The only tyrosine in the binding site stands on a helix, close to two small serines and a pair of isoleucines. The site belongs to an HTH luxR-type domain-containing protein from Hafnia paralvei, and a 92-residue minibinder meets it with two helices of its own. All structures and changes in binding described here are computed, and none has been checked by experiment.

Target sequence: MKKTTNLSYALSICAIEHKLSATELKIISFIANGVSLTEVSRITQRSIKTLSTHKRSAYVKIGVESDVGFIHYLYAINFILNEESPST

Starting binder: PEMEELLEEIIEVFSKVRKALIKQKKKGNKGSAEIIKKLKKLLKEVIEIFDEVLTLLMLGDDDDDDEEKAEKIKDKLEKVKKRFEKLEKQLQ

Predicted structure:
């Protein structure tokens, strides 16, 4: 599956366009890569409640209401931005 | 903590390079195709560095090599920043 570079591009645009904090970007990057909040809690040593708060804050900034909506948003960005990709 | 700081710096560089690329494309009549090509290459390199940081974050605190990996990434980013600064001088 060759999505990480394209996904990283979409995440970078998302962070700039919506002025996400480094913490918010970190958490939604885990979610975009399919890592559950339980696993993120283990990796980061932060409570699930704290992580959920950061996720919700990011989602409000982006204008999405769910993990599914967030993933759809990222793929939509990646599709549009492929015309602006460095390959051209 | 070190990776979060690198992530912030990477996003800042990405933003600057992307803004420069967009500005160059808007000129159209005096933009240099060579400069646009170089900016696209820099943008691709920043994204690859971002991906490296995300990979390390997802692995967690694996072992003693994290400091060496972070320093290697920082060196890559510094080289990109220097190349971008040179291009900025050409753009005036």
């Amino acid at each position: 599956m060759k999505k990480t570079t394209n996904l990283s591009y979409a995440l970078s645009i998302c962070a700039i366009e919506h002025k996400l904090s480094a913490t918010e970007l970190k958490i939604i990057s885990f979610i975009a890569n399919g890592v559950s909040l339980t696993e993120v809690s283990r990796i980061t040593q932060r409570s699930i409640k704290t992580l959920s708060t950061h996720k919700r804050s990011a989602y409000v900034k982006i204008g999405v209401e769910s993990d599914v909506g967030f993933i759809h948003y990222l793929y939509a960005i990646n599709f549009i931005l492929n015309e602006e990709s460095p390959s051209t | 903590p070190e990776m979060e700081e690198l992530l912030e710096e990477i996003i800042e560089v990405f933003s600057k390079v992307r803004k420069a690329l967009i500005k160059q494309k808007k000129k159209g009549n005096k933009g240099s195709a060579e400069i646009i090509k170089k900016l696209k290459k820099l943008l691709k390199e920043v994204i690859e560095i971002f991906d490296e940081v995300l990979t390390l974050l997802m692995l967690g605190d694996d072992d003693d090599d994290d400091e060496e990996k972070a320093e290697k990434i920082k060196d890559k980013l510094e080289k990109v920043k220097k190349r971008f600064e040179k291009l900025e001088k050409q753009l005036q």

Each design is compared with the baseline, the best binder up to that point. Substitutions are always in the binder.

## Design 1: D51->E

Binder D51, on helix 2, lies against target T4 and hydrogen bonds to target S8. Lengthening it by one carbon is predicted to be severely damaging. No reliable bound arrangement emerges, so contacts cannot explain the loss.

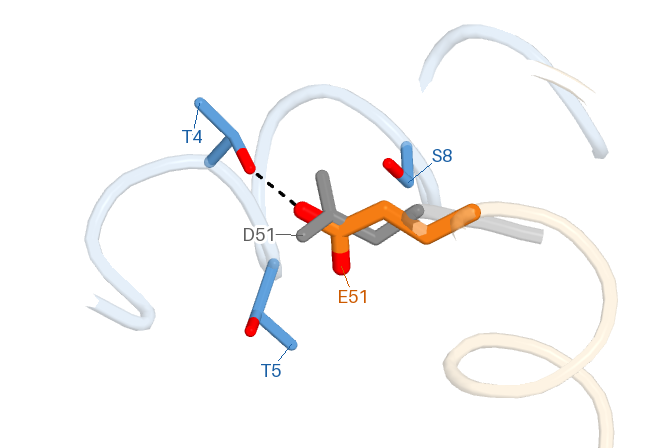
D51->E near target T4, T5 and S8, with the old side chain gray, the new one orange and target residues blue. These views use one predicted model apiece and draw its polar contacts as dashes; the description keeps to bonds found in a majority of the models.

## Design 2: I47->V

Binder I47, one turn earlier, rests on target S8 and Y9. The design with valine is predicted to bind more tightly and becomes the baseline. V47 keeps both contacts and adds target T5, perhaps because a shorter side chain lets the helices settle closer.

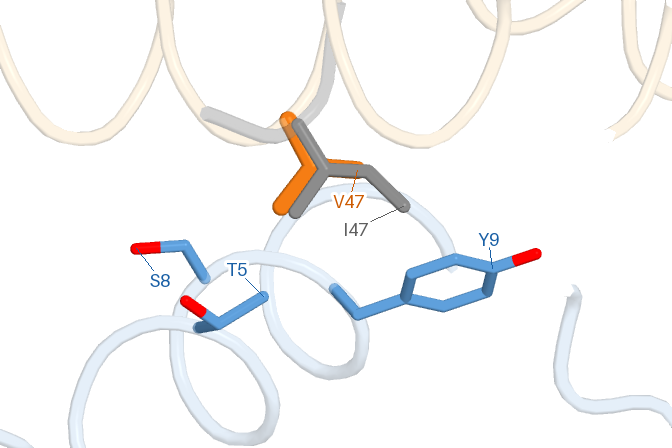
I47->V with target T5, S8 and Y9.

## Design 3: V47->H + D51->E + L57->V

On binder helix 2, V47 touches target T5, S8 and Y9, D51 meets T4 and S8, and L57 lies on K26. The combination scores below the baseline. H47 hydrogen bonds to the target's Y9 backbone, E51 to S8, and the V57 backbone to K26. Binder I11, however, trades target S12 and L25 for I16, so rearranged packing may outweigh these bonds.

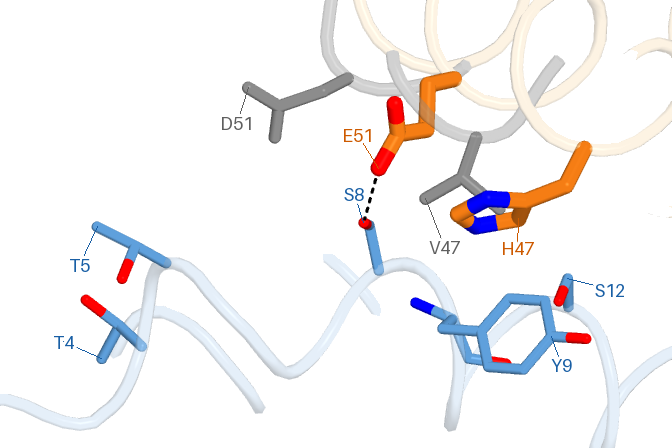
V47->H and D51->E among target T4, T5, S8, Y9 and S12.

## Design 4: R18->F + D51->L + L57->G

Binder R18, on helix 1, leans on target I13, while D51 bonds to target S8 and L57 covers K26. Replacing all three is predicted to weaken binding greatly, and the model cannot place the binder with confidence. Two lost charges and a helix-destabilizing glycine are plausible causes that cannot be separated.

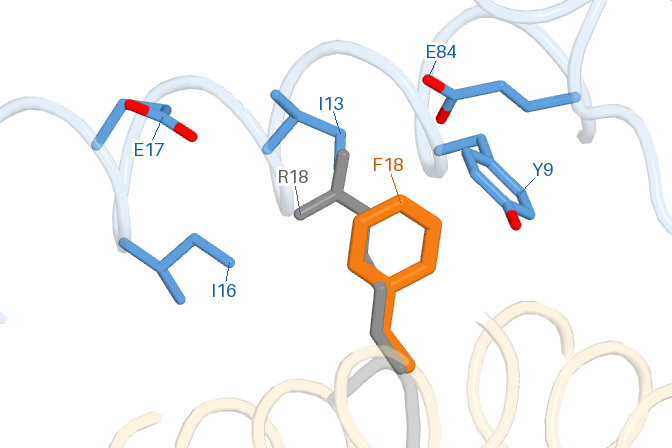
R18->F laid onto the baseline pose, near target Y9, I13, I16, E17 and E84.

## Design 5: L21->W

Binder L21, on helix 1, has no lasting contact with the target. Tryptophan is predicted to be tolerated, without a gain, and is not kept. It reaches target P86 in a loop, a contact apparently too peripheral to matter.

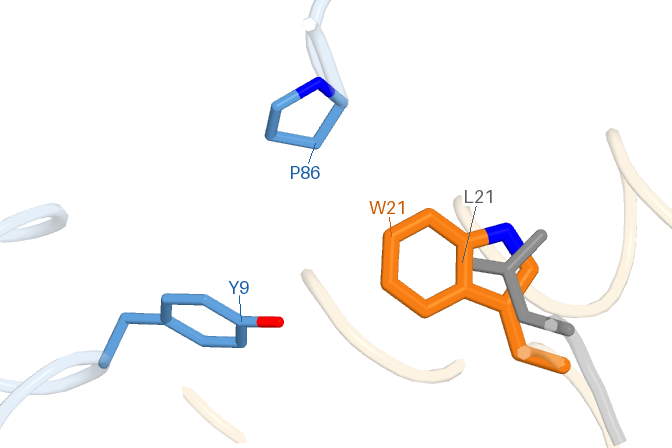
L21->W with target Y9 and P86.

## Design 6: F14->K + V47->H

Binder F14, on helix 1, spreads over target Y9, S12, I13 and I16, and V47 touches T5, S8 and Y9. The pair is predicted to be advantageous, and both substitutions enter the baseline.

K14 hydrogen bonds to target S12 while still contacting I16, and H47 bonds to S8 while resting on Y9. The binder shifts, bringing its L7 and E8 to new interactions with target A22. Polar partners probably suit the serine hydroxyls, although neither substitution can be credited alone.

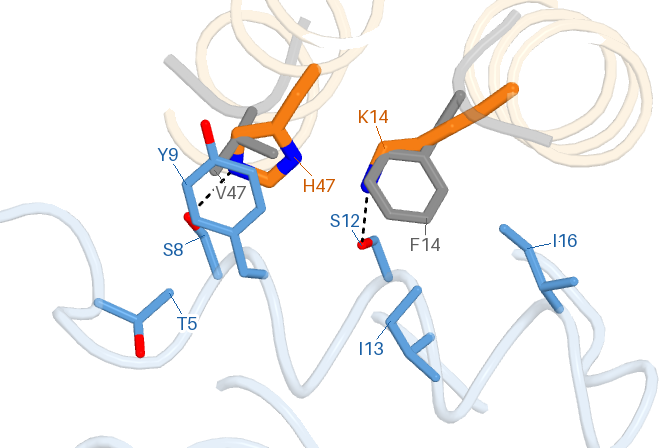
F14->K and V47->H facing target T5, S8, Y9, S12, I13 and I16.

## Design 7: H47->L

Binder H47 bonds to target S8 and lies against Y9. With leucine, the design scores far below the baseline and has no dependable docked structure. Nonpolar isoleucine and valine both served here alongside F14, so the need for histidine's shape or hydrogen bond may be specific to the shifted interface.

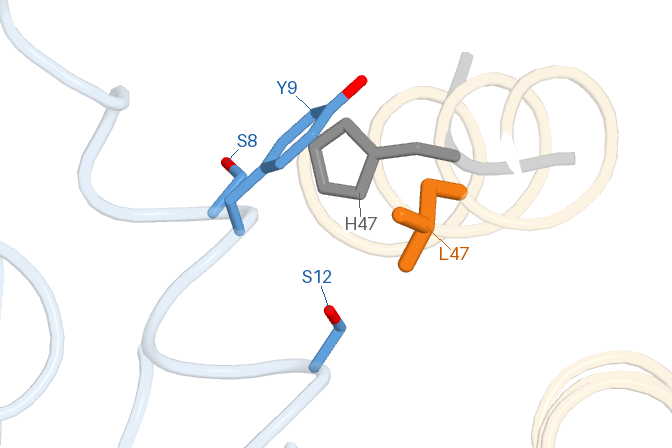
H47->L beside target S8, Y9 and S12.

## Design 8: E4->L + E8->Y

These glutamates on binder helix 1 both touch target A22, and E8 hydrogen bonds to its backbone. The double substitution is predicted to be very damaging, leaving the binder's position uncertain. An acidic side chain can cap exposed backbone amides near the start of a helix, a role that may be lost here.

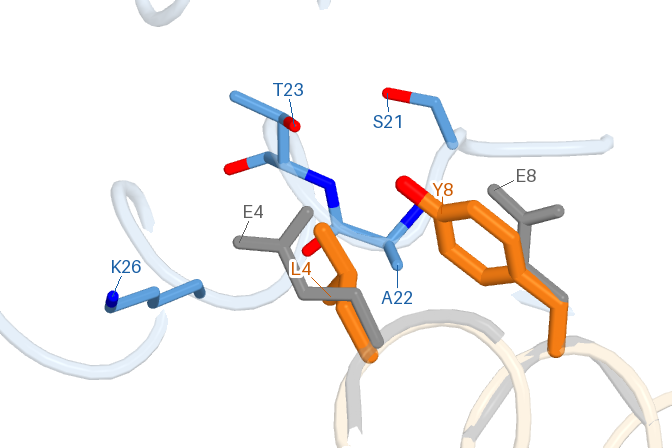
E4->L and E8->Y laid onto the baseline pose, near target S21, A22, T23 and K26.

## Design 9: K14->M

Binder K14 contacts target S12 and I16 and donates a hydrogen bond to S12. The methionine design is predicted to bind more weakly. M14 touches the same two residues but loses the bond, and a new one between binder D51 and target S8 does not compensate. Lysine's amino group therefore seems to contribute.

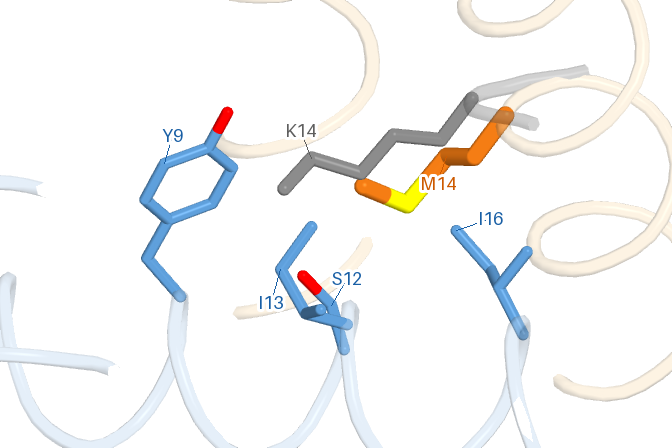
K14->M with target Y9, S12, I13 and I16.

## Design 10: M58->Y

Binder M58, late in helix 2, sits against target S29 and F30. Tyrosine scores well below the baseline, a large loss. Y58 touches F30, N33 and V35 but leaves S29, and binder E8 loses its bond to target A22. The rigid ring may displace the binder where flexible methionine fits.

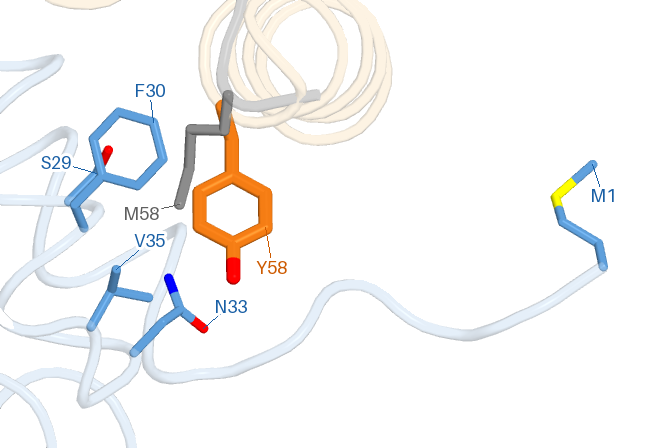
M58->Y among target M1, S29, F30, N33 and V35.

## Design 11: L54->M + L57->F

On binder helix 2, L54 rests on target S29 and L57 only grazes K26. Together the substitutions are predicted to be damaging. M54 moves to target L25, and F57 reaches A22 and K26. Binder L7 loses target L25 and E8 loses its A22 bond, suggesting that the added bulk disturbs helix 1.

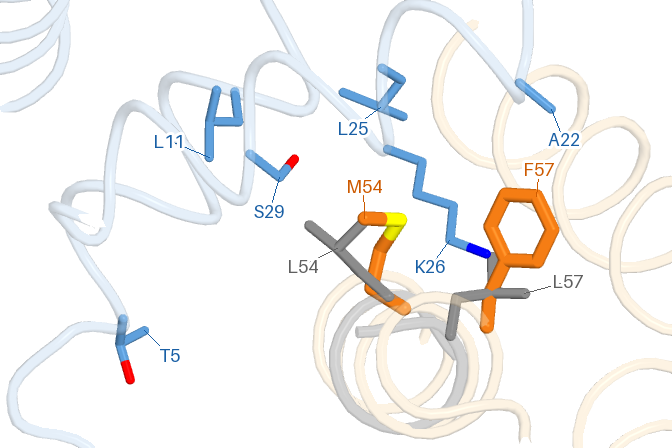
L54->M and L57->F near target T5, L11, A22, L25, K26 and S29.

## Design 12: E8->A + K40->Y + H47->Q

Binder E8 bonds to the target's A22 backbone, K40 on helix 2 makes no consistent contact, and H47 engages target S8 and Y9. This design is predicted to bind more weakly. A8 hardly reaches A22, Y40 finds no partner, and Q47 keeps Y9 but bonds to S12 instead of S8. Either the lost or the redirected bond could be responsible.

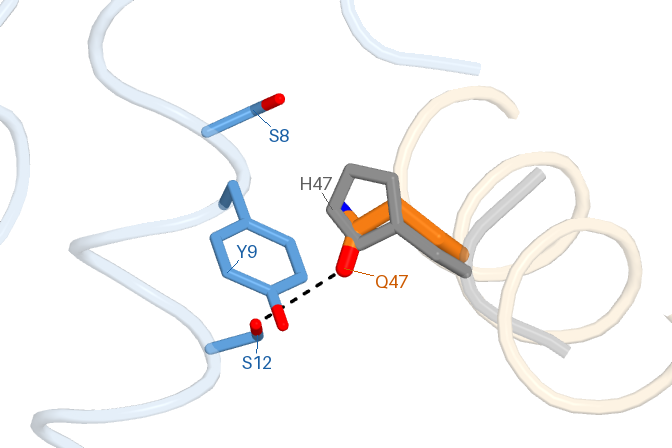
H47->Q with target S8, Y9 and S12.

## Design 13: L7->F + H47->L + L54->F

Binder L7, on helix 1, touches target A22 and L25, H47 meets S8 and Y9, and L54 contacts S29. The result falls far below the baseline, with no trustworthy complex. H47->L was comparably damaging alone, so little can be inferred about the phenylalanines.

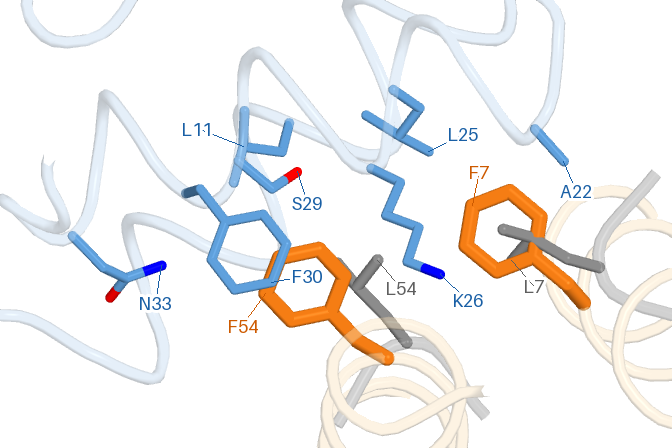
L7->F and L54->F near target L11, A22, L25, K26, S29, F30 and N33.

## Design 14: I11->L + L21->W + D51->E

Binder I11, on helix 1, touches target I16, L21 has no stable partner, and D51 now only brushes target T4 and S8. The design is predicted to bind more tightly, and all three substitutions are carried forward.

L11 spans target S12 and I16, W21 lies on E84, and E51 hydrogen bonds to S8. Binder R18 gains a salt bridge to target E84, and K44 reaches P86. No substitution is isolated, but glutamate's extra length may suit the shifted pose, despite its heavy cost in the starting design.

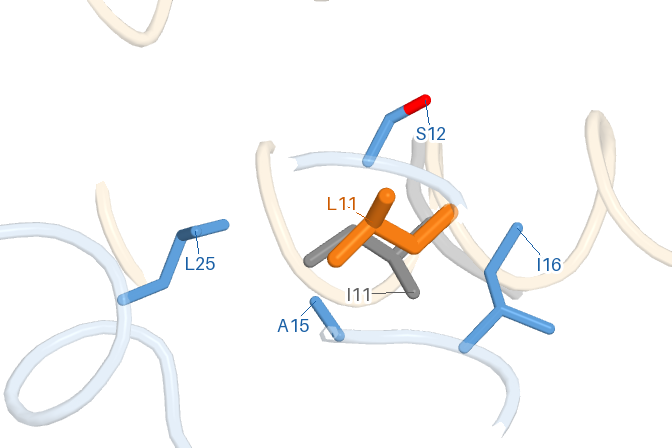
I11->L with target S12, A15, I16 and L25.

## Design 15: L57->V + E67->R

Binder L57 bonds through its backbone to target K26, while E67, on helix 3, has no steady contact. The pair is predicted to be tolerated, and the baseline stands. V57 retains the bond and touches K26, and R67 stays unengaged. A backbone bond plausibly depends little on which aliphatic side chain is present.

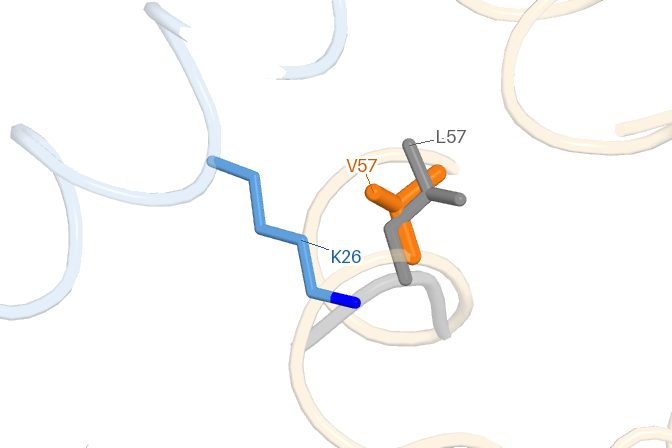
L57->V beside target K26.

## Design 16: S15->G

Binder S15, on helix 1, contacts target I16. Glycine scores level with the baseline and is not adopted. G15 scarcely touches I16, while binder L11 gains target A15, so the serine contact appears dispensable.

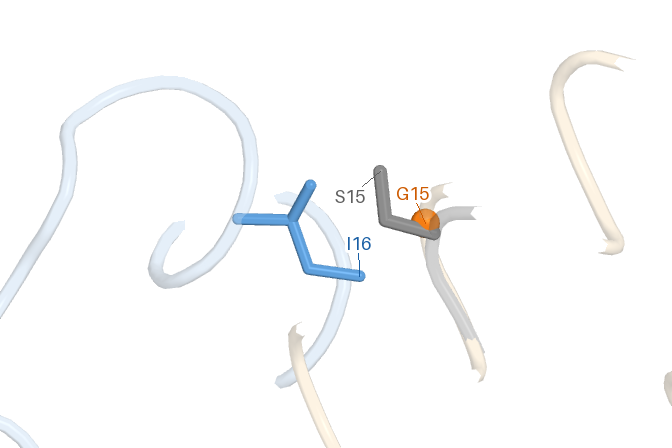
S15->G beside target I16.

## The resulting binder

Design 14 is the best overall. It carries I11->L + F14->K + L21->W + I47->H + D51->E, has a confidently modelled interface, and is predicted to bind far more tightly than the start.

Final binder: PEMEELLEEILEVKSKVRKAWIKQKKKGNKGSAEIIKKLKKLLKEVHEIFEEVLTLLMLGDDDDDDEEKAEKIKDKLEKVKKRFEKLEKQLQ

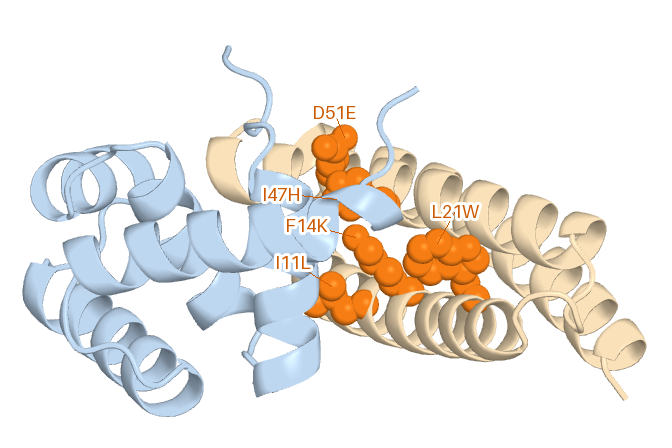
The final complex, with the target pale blue, the binder pale orange and side chains that differ from the start as orange spheres.

## What the target wants

The predictions favor hydrogen-bonding partners for the target's serines: binder K14 for S12, and H47 with E51 for S8. Lysine and histidine also offer surface to target Y9 and, for lysine, I16. Single nonpolar replacements at 14 and 47 are unfavorable in this pose, and glutamate at 51 appears to depend on its neighbors.

Around this center, the favored design keeps binder E8 on the target's A22 backbone, L7, L11 and F50 over A22, I16 and L25, and L54 and M58 against S29 and F30. At the edge, binder R18 and K25 pair with target E17, E84 and E83, though their individual value is untested. Binder positions 15, 21 and 57 accept some variation. The predictions argue against tyrosine at 58 and, less conclusively, against removing E8 or adding bulk at 54 and 57 together.